Student: A phenylalanine sits on a helix among lysines in our target, a DUF1987 domain-containing protein from the Bacteroidota/Chlorobiota group. What does a nanobody need to bind there?

The target is: MSEDLKIDGTEDSPTIELNAERGEIVISGRSLPEDAFSFYAPVMNWISSYISSPKSESVFIFKLEYFNTASAKQIFKIVGMANDLSKTHKVSVKWYYDEGDRDMLSSGERFSKLTNLPFEYIQN

The starting nanobody, numbered sequentially along its chain, is: QVQLQESGGGLVQAGGSLRLSCAASGNTDLTDYIGWYRQAPGKEREFVAAISGSDGTNYADSVKGRFTISRDNAKNTVYLQMNSLKPEDTAVYYCASLITLYWGQGTQVTVSS

Backbone model:
């Protein structure tokens, strides 16, 4: 049984809110950690554990203002885990972007190309 | 920075095959996630296939069962094997890093009836 995980964000690192009971995985804010692998490692571990006994429906929510290339690689991994879960359970992605931020919208569209997941693009 | 170079395009008869190559140089971390796109005359650029760092693949419905994307990590090269080609596959084919969305110059594929 996975417990909830919350990491408070900073100016350069996102807020992480992982809720097993609701099947909600939320990543928000700015993602510029010096070591993206180390920052996201506990998130990866949590998701791996959650997937072993998941809820019938899970939603992955990305409300990112910005992320660097190292973070993009980690986000691709997270989306891949969501895609694997979707083979046996209902999974969706909500991808938020600011009005006029075509780069953020385009990023969500890129991430979706490796999946069969329904991405919903939500303008802030 | 990553550089991507497409090759392997050409003229082929309907029902034929071609193998496109996308050779990567520079920062190979940016080549973990590669996609192929194509643009026919007068049409928007469209997604064809993608490959992930763990070799997971995804294909557009129009090419499933005919095209295969693969990777040779020793050569830093991603391939698109295109079988059972149809005239509607005629396009300029581009590879791109899905992390940065940088494009190559493209390689022309022309399928004649």
């Amino acid at each position: 049984m996975s417990e909830d995980l919350k990491i408070d964000g900073t100016e350069d690192s996102p807020t992480i809110e992982l809720n097993a009971e609701r099947g909600e995985i939320v990543i928000s804010g700015r993602s510029l950690p010096e070591d993206a692998f180390s920052f996201y490692a506990p998130v990866m571990n949590w998701i791996s554990s959650y997937i072993s006994s998941p809820k019938s429906e899970s939603v992955f929510i990305f409300k990112l203002e910005y992320f660097n290339t190292a973070s993009a690689k980690q986000i691709f991994k997270i989306v891949g885990m969501a895609n694997d879960l979707s083979k046996t359970h209902k999974v969706s992605v909500k991808w938020y972007y600011d009005e006029g931020d075509r780069d953020m919208l385009s990023s969500g569209e890129r991430f979706s190309k490796l999946t069969n997941l329904p991405f919903e693009y939500i303008q802030n | 920075q990553v550089q991507l170079q497409e090759s392997g395009g050409g003229l082929v008869q309907a029902g034929g095959s071609l193998r496109l190559s996308c050779a990567a140089s520079g920062n190979t971390d940016l080549t973990d996630y590669i996609g192929w796109y194509r643009q026919a005359p007068g049409k928007e650029r469209e997604f064809v296939a993608a490959i992930s760092g763990s070799d997971g693949t995804n294909y557009a419905d129009s090419v499933k069962g005919r095209f295969t994307i693969s990777r040779d990590n020793a050569k830093n090269t991603v391939y698109l094997q295109m079988n059972s080609l149809k005239p509607e596959d005629t396009a300029v084919y581009y590879c791109a890093s899905l992390i940065t969305l940088y494009w190559g110059q493209g390689t022309q594929v022309t399928v004649s009836s």

Tutor: All structures and binding outcomes here are computed predictions, not measurements. That phenylalanine is F76. Initially, binder Y33 in CDR1 and L98 and I99 in CDR3 rest against it, while binder D29 and D32 form salt bridges with target K73.

Student: What does D32I do?

Tutor: Predicted affinity falls. Isoleucine cannot replace the aspartate's salt bridge to target K73, which may matter in this setting, but the variant has no reliable pose to inspect.

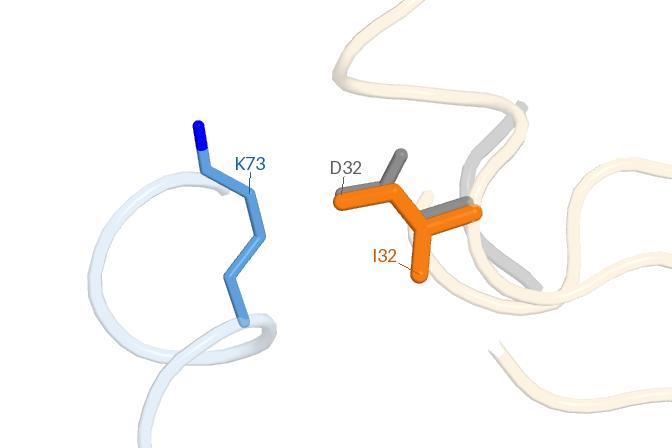
Binder D32I beside target K73, with the old side chain gray, the new one orange and the target residue blue. Throughout, dashed lines are the polar contacts of just the one model drawn; some don't hold up in repeat predictions, and the text doesn't count them.

Student: And L98D, I99Y and L101Q in CDR3?

Tutor: They are predicted to be severely damaging. The original side chains cover target F76, L114 and R110. Losing that nonpolar cover is a plausible cause, though the variant cannot be placed confidently. The start remains the current lead.

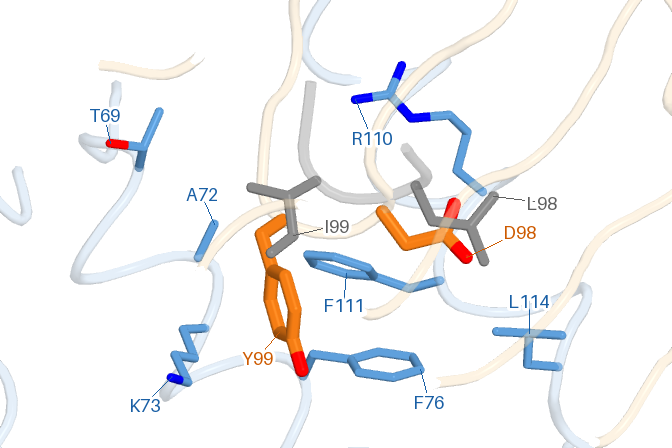
Binder I99Y and L98D near target F76, R110 and L114.

Student: What about G53L, I99E and L101G?

Tutor: The calculation favors this step, making it the current lead. Binder E99 still lies against target F76 and adds a salt bridge to K73, as suits a short carbon chain ending in a negative charge. G101 largely withdraws from target R110, and position 53 in CDR2 has no lasting contact before or after. No edit can be credited alone.

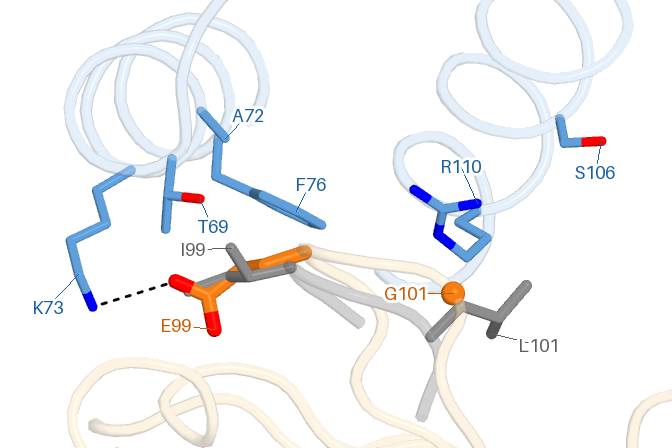
Binder I99E and L101G with target K73, F76 and R110.

Student: How does D32I fare on this background?

Tutor: It is strongly disfavored by the calculation. The aspartate's bridge to target K73 is removed, and no dependable pose emerges.

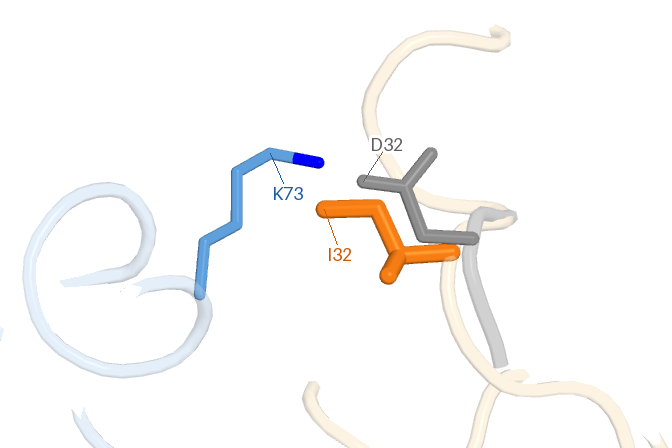
Binder D32I laid onto the earlier design's pose, beside target K73.

Student: What follows from L30T in CDR1?

Tutor: Predicted affinity rises, and the edit is kept. The smaller, more polar threonine touches target T69 as leucine does, while binder E99 loses its salt bridge. These contacts don't explain the gain.

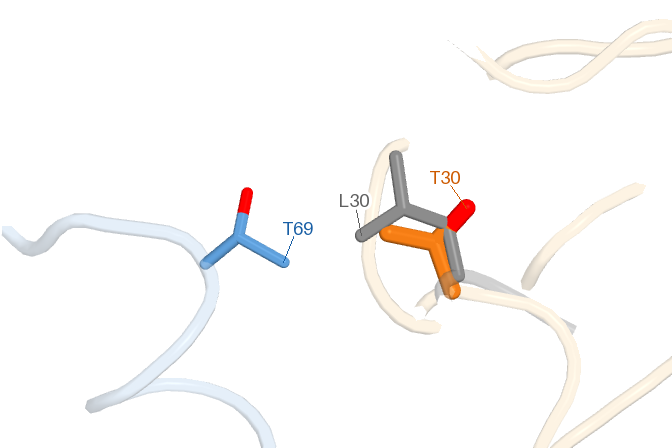
Binder L30T beside target T69.

Student: And I34M, also in CDR1?

Tutor: It is predicted to be beneficial and joins the current lead. Neither side chain holds a contact with the target, but binder E99 regains its bridge to target K73. The effect may be indirect, through how the loops sit.

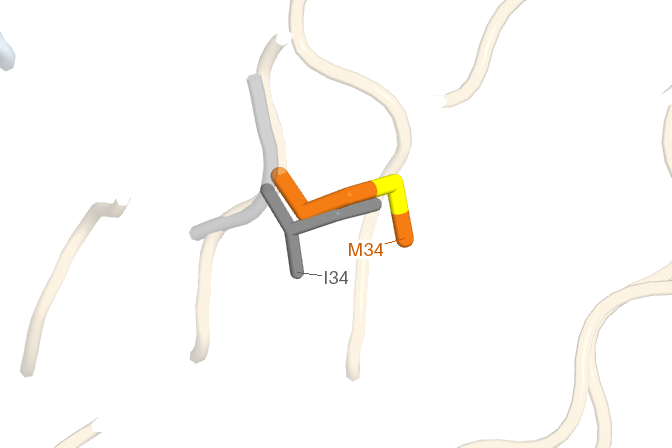
Binder I34M, with no target residue close enough to draw.

Student: With those in place, what does D32I do?

Tutor: Predicted affinity falls sharply. Again the pairing with target K73 is given up, and the variant's placement is uncertain.

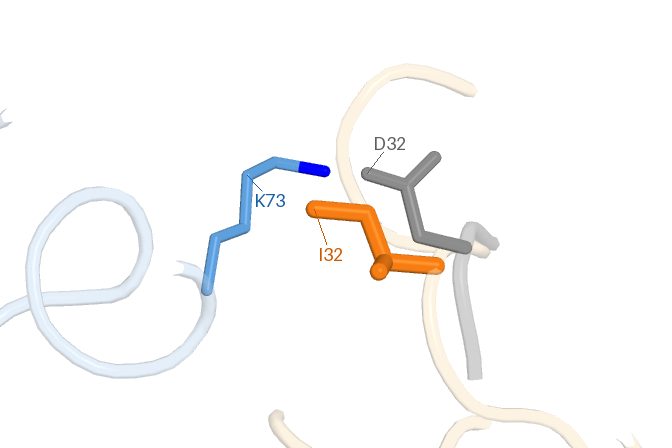
Binder D32I superimposed on the earlier design's pose, near target K73.

Student: Suppose D32I comes with Y33G and T57A?

Tutor: That combination is predicted to be advantageous and becomes the current lead. Binder I32 now nestles against target K73, F76 and K77, while G33 gives up most of the tyrosine's contact with F76 and L114. Position 57 stays off the interface, and binder T30 moves from target T69 to K73. The salt bridges from binder positions 32 and 99 are gone. Perhaps removing the bulky ring lets isoleucine reach F76, although no variant separates Y33G from T57A.

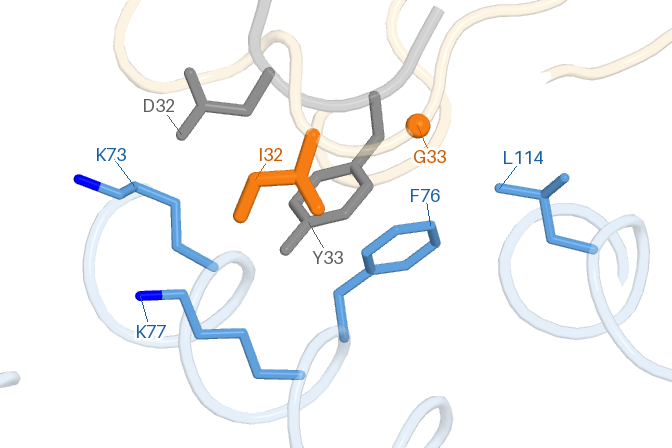
Binder Y33G and D32I with target K73, F76, K77 and L114.

Student: What about I32D, E99I and G101D?

Tutor: Together they are predicted to be neutral, so the current lead stands. Binder D32 touches target F76 but not the lysines, I99 spreads over target A72, K73 and F76, and D101 forms a salt bridge with target R110. Gains and losses may cancel.

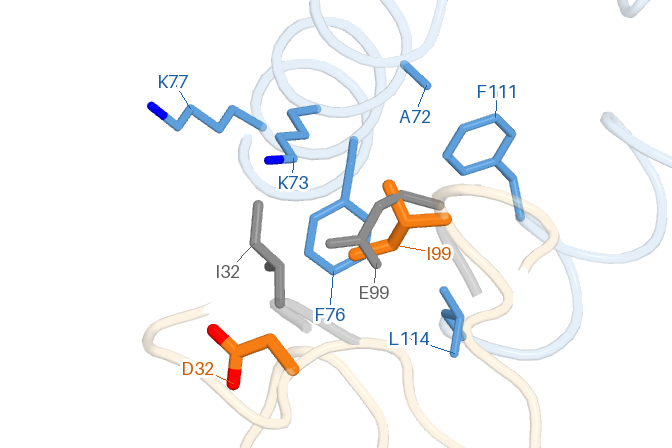
Binder E99I and I32D near target A72, K73, F76 and K77.

Student: How do D29Y, I51L and S52G fare?

Tutor: They are predicted to be highly deleterious. Binder S52 in CDR2 leans on target L114, which glycine only grazes. Position 29 loses its faint contact with target K73, and position 51 stays marginal. Lost packing or a looser loop could be responsible.

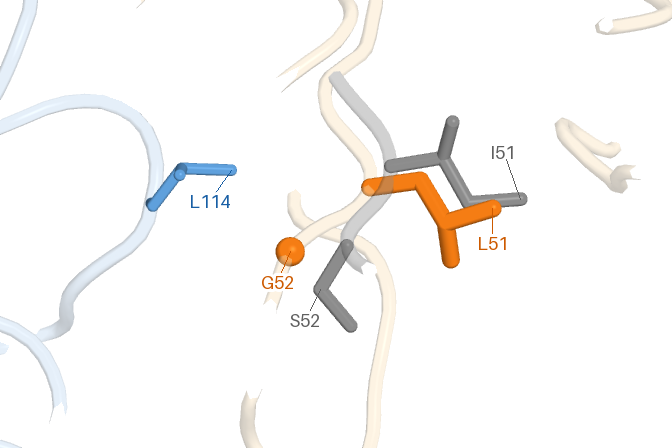
Binder S52G and I51L beside target L114.

Student: And E99W alone?

Tutor: Predicted affinity drops steeply. Tryptophan reaches target A72, K73 and F111 as well as F76, but binder T30, I32 and A50 each lose contact elsewhere. The large ring may disturb the surrounding fit, and it removes a negative charge near lysines.

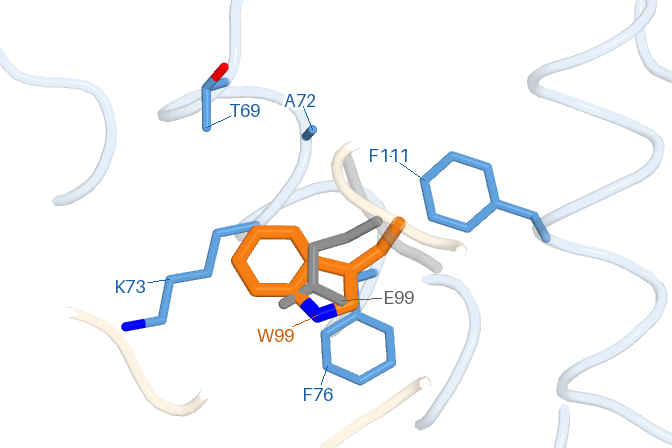
Binder E99W among target A72, K73, F76 and F111.

Student: What does L98Q do?

Tutor: The calculation strongly disfavors it. Glutamine keeps leucine's contacts with target F76 and L114 and its backbone hydrogen bond to R110, even adding a bond to that residue's backbone. Burying a polar amide against nonpolar side chains probably costs more than the bond repays.

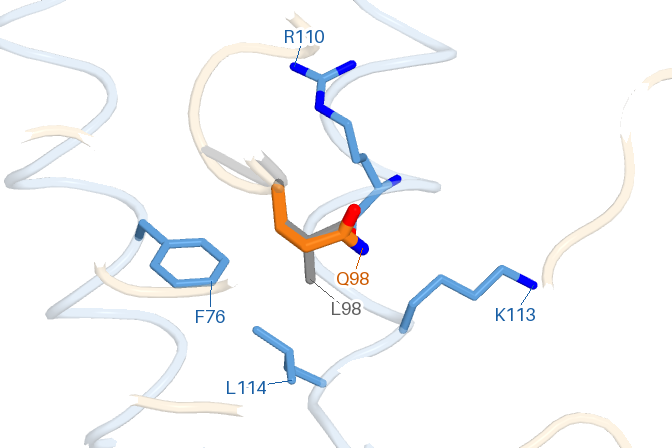
Binder L98Q with target F76, R110 and L114.

Student: What about E99Y?

Tutor: It is predicted to be very damaging. Tyrosine keeps the contact with target F76 and adds A72 and K73, while binder T30 loses K73. As with tryptophan, a large ring seems to suit this position poorly despite touching more of the target.

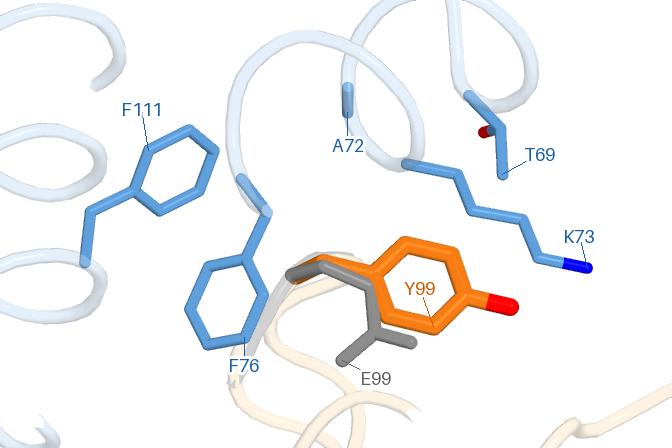
Binder E99Y near target A72, K73 and F76.

Student: And I32E, A50V and G101Y?

Tutor: Predicted affinity falls a long way. The pose shifts, with binder Y101 reaching target F67 and A72, and V50 still against K113 and L114. Binder E32 only brushes target F76, and L98 loses both F76 and its bond to R110. Disrupting those central contacts likely outweighs the new ones.

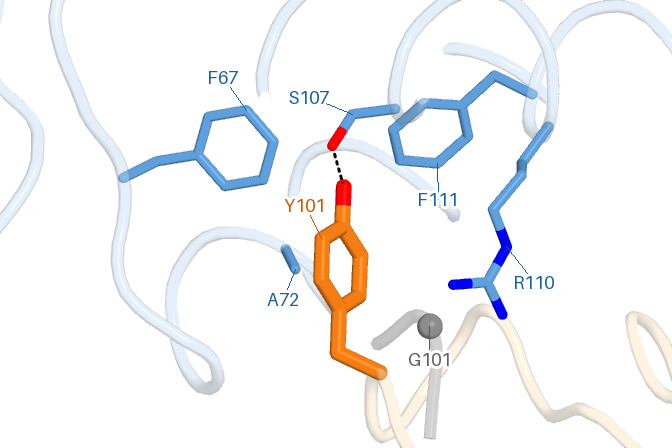
Binder G101Y with target F67, A72 and R110.

Student: What happens with I51S, S97Y and L98Y?

Tutor: This step is heavily disfavored by the calculation. Binder positions 51 and 97 have little contact either way. Y98 lies against target R110 and L114 but leaves F76, and binder I32 loses F76 and K77. Uncovering the phenylalanine may be the cost.

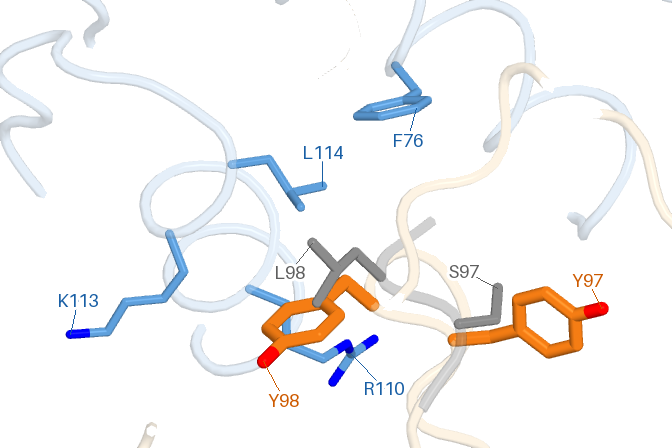
Binder L98Y and S97Y near target F76, R110 and L114.

Student: And T30S, I32L and G101A?

Tutor: They are predicted to be tolerated, with no clear change, so the current lead stays. Leucine meets target K73, F76 and K77 just as isoleucine does. Serine draws back from target K73, while alanine gains contact with R110.

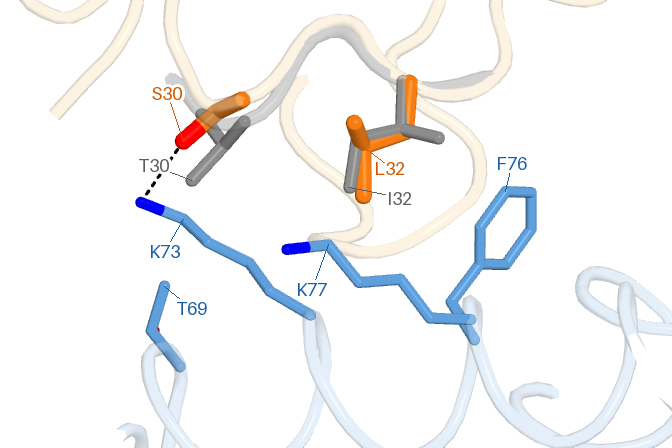
Binder I32L and T30S with target K73, F76 and K77.

Student: Which design comes out best overall?

Tutor: The one carrying L30T, D32I, Y33G, I34M, G53L, T57A, I99E and L101G, whose predicted binding is far better than the start's and whose interface is modelled with confidence.

Its sequence is: QVQLQESGGGLVQAGGSLRLSCAASGNTDTTIGMGWYRQAPGKEREFVAAISLSDGANYADSVKGRFTISRDNAKNTVYLQMNSLKPEDTAVYYCASLETGYWGQGTQVTVSS

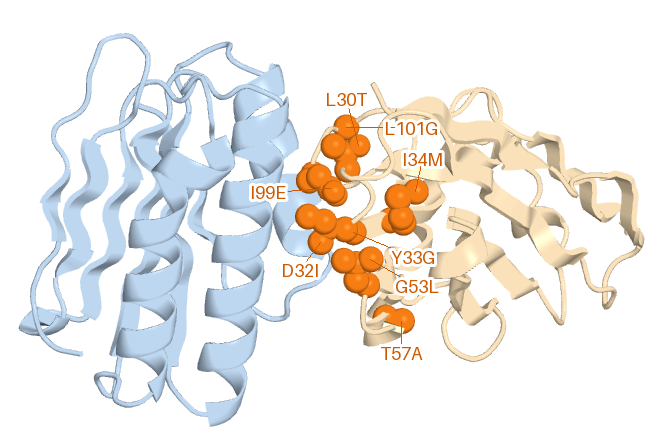
The final complex, with the target pale blue, the binder pale orange and side chains that differ from the start as orange spheres.

Student: So what does this target want from a binder?

Tutor: The predictions favor medium-sized aliphatic side chains around target F76 and L114: leucine at binder position 98, and isoleucine or leucine at 32 in the company of G33 and A57. Glutamate suits position 99, with isoleucine tolerated in combination. Binder T30 meets target K73, while F47, A50 and S52 cover target K113 and L114. Binder N58 hydrogen bonds to the backbone of target K113 and T115, though neither it nor F47 is varied.

The predictions argue against large aromatics at 99, glutamine at 98, D32I alone while Y33 remains, and combinations that pull the binder off F76, even when they add contacts elsewhere.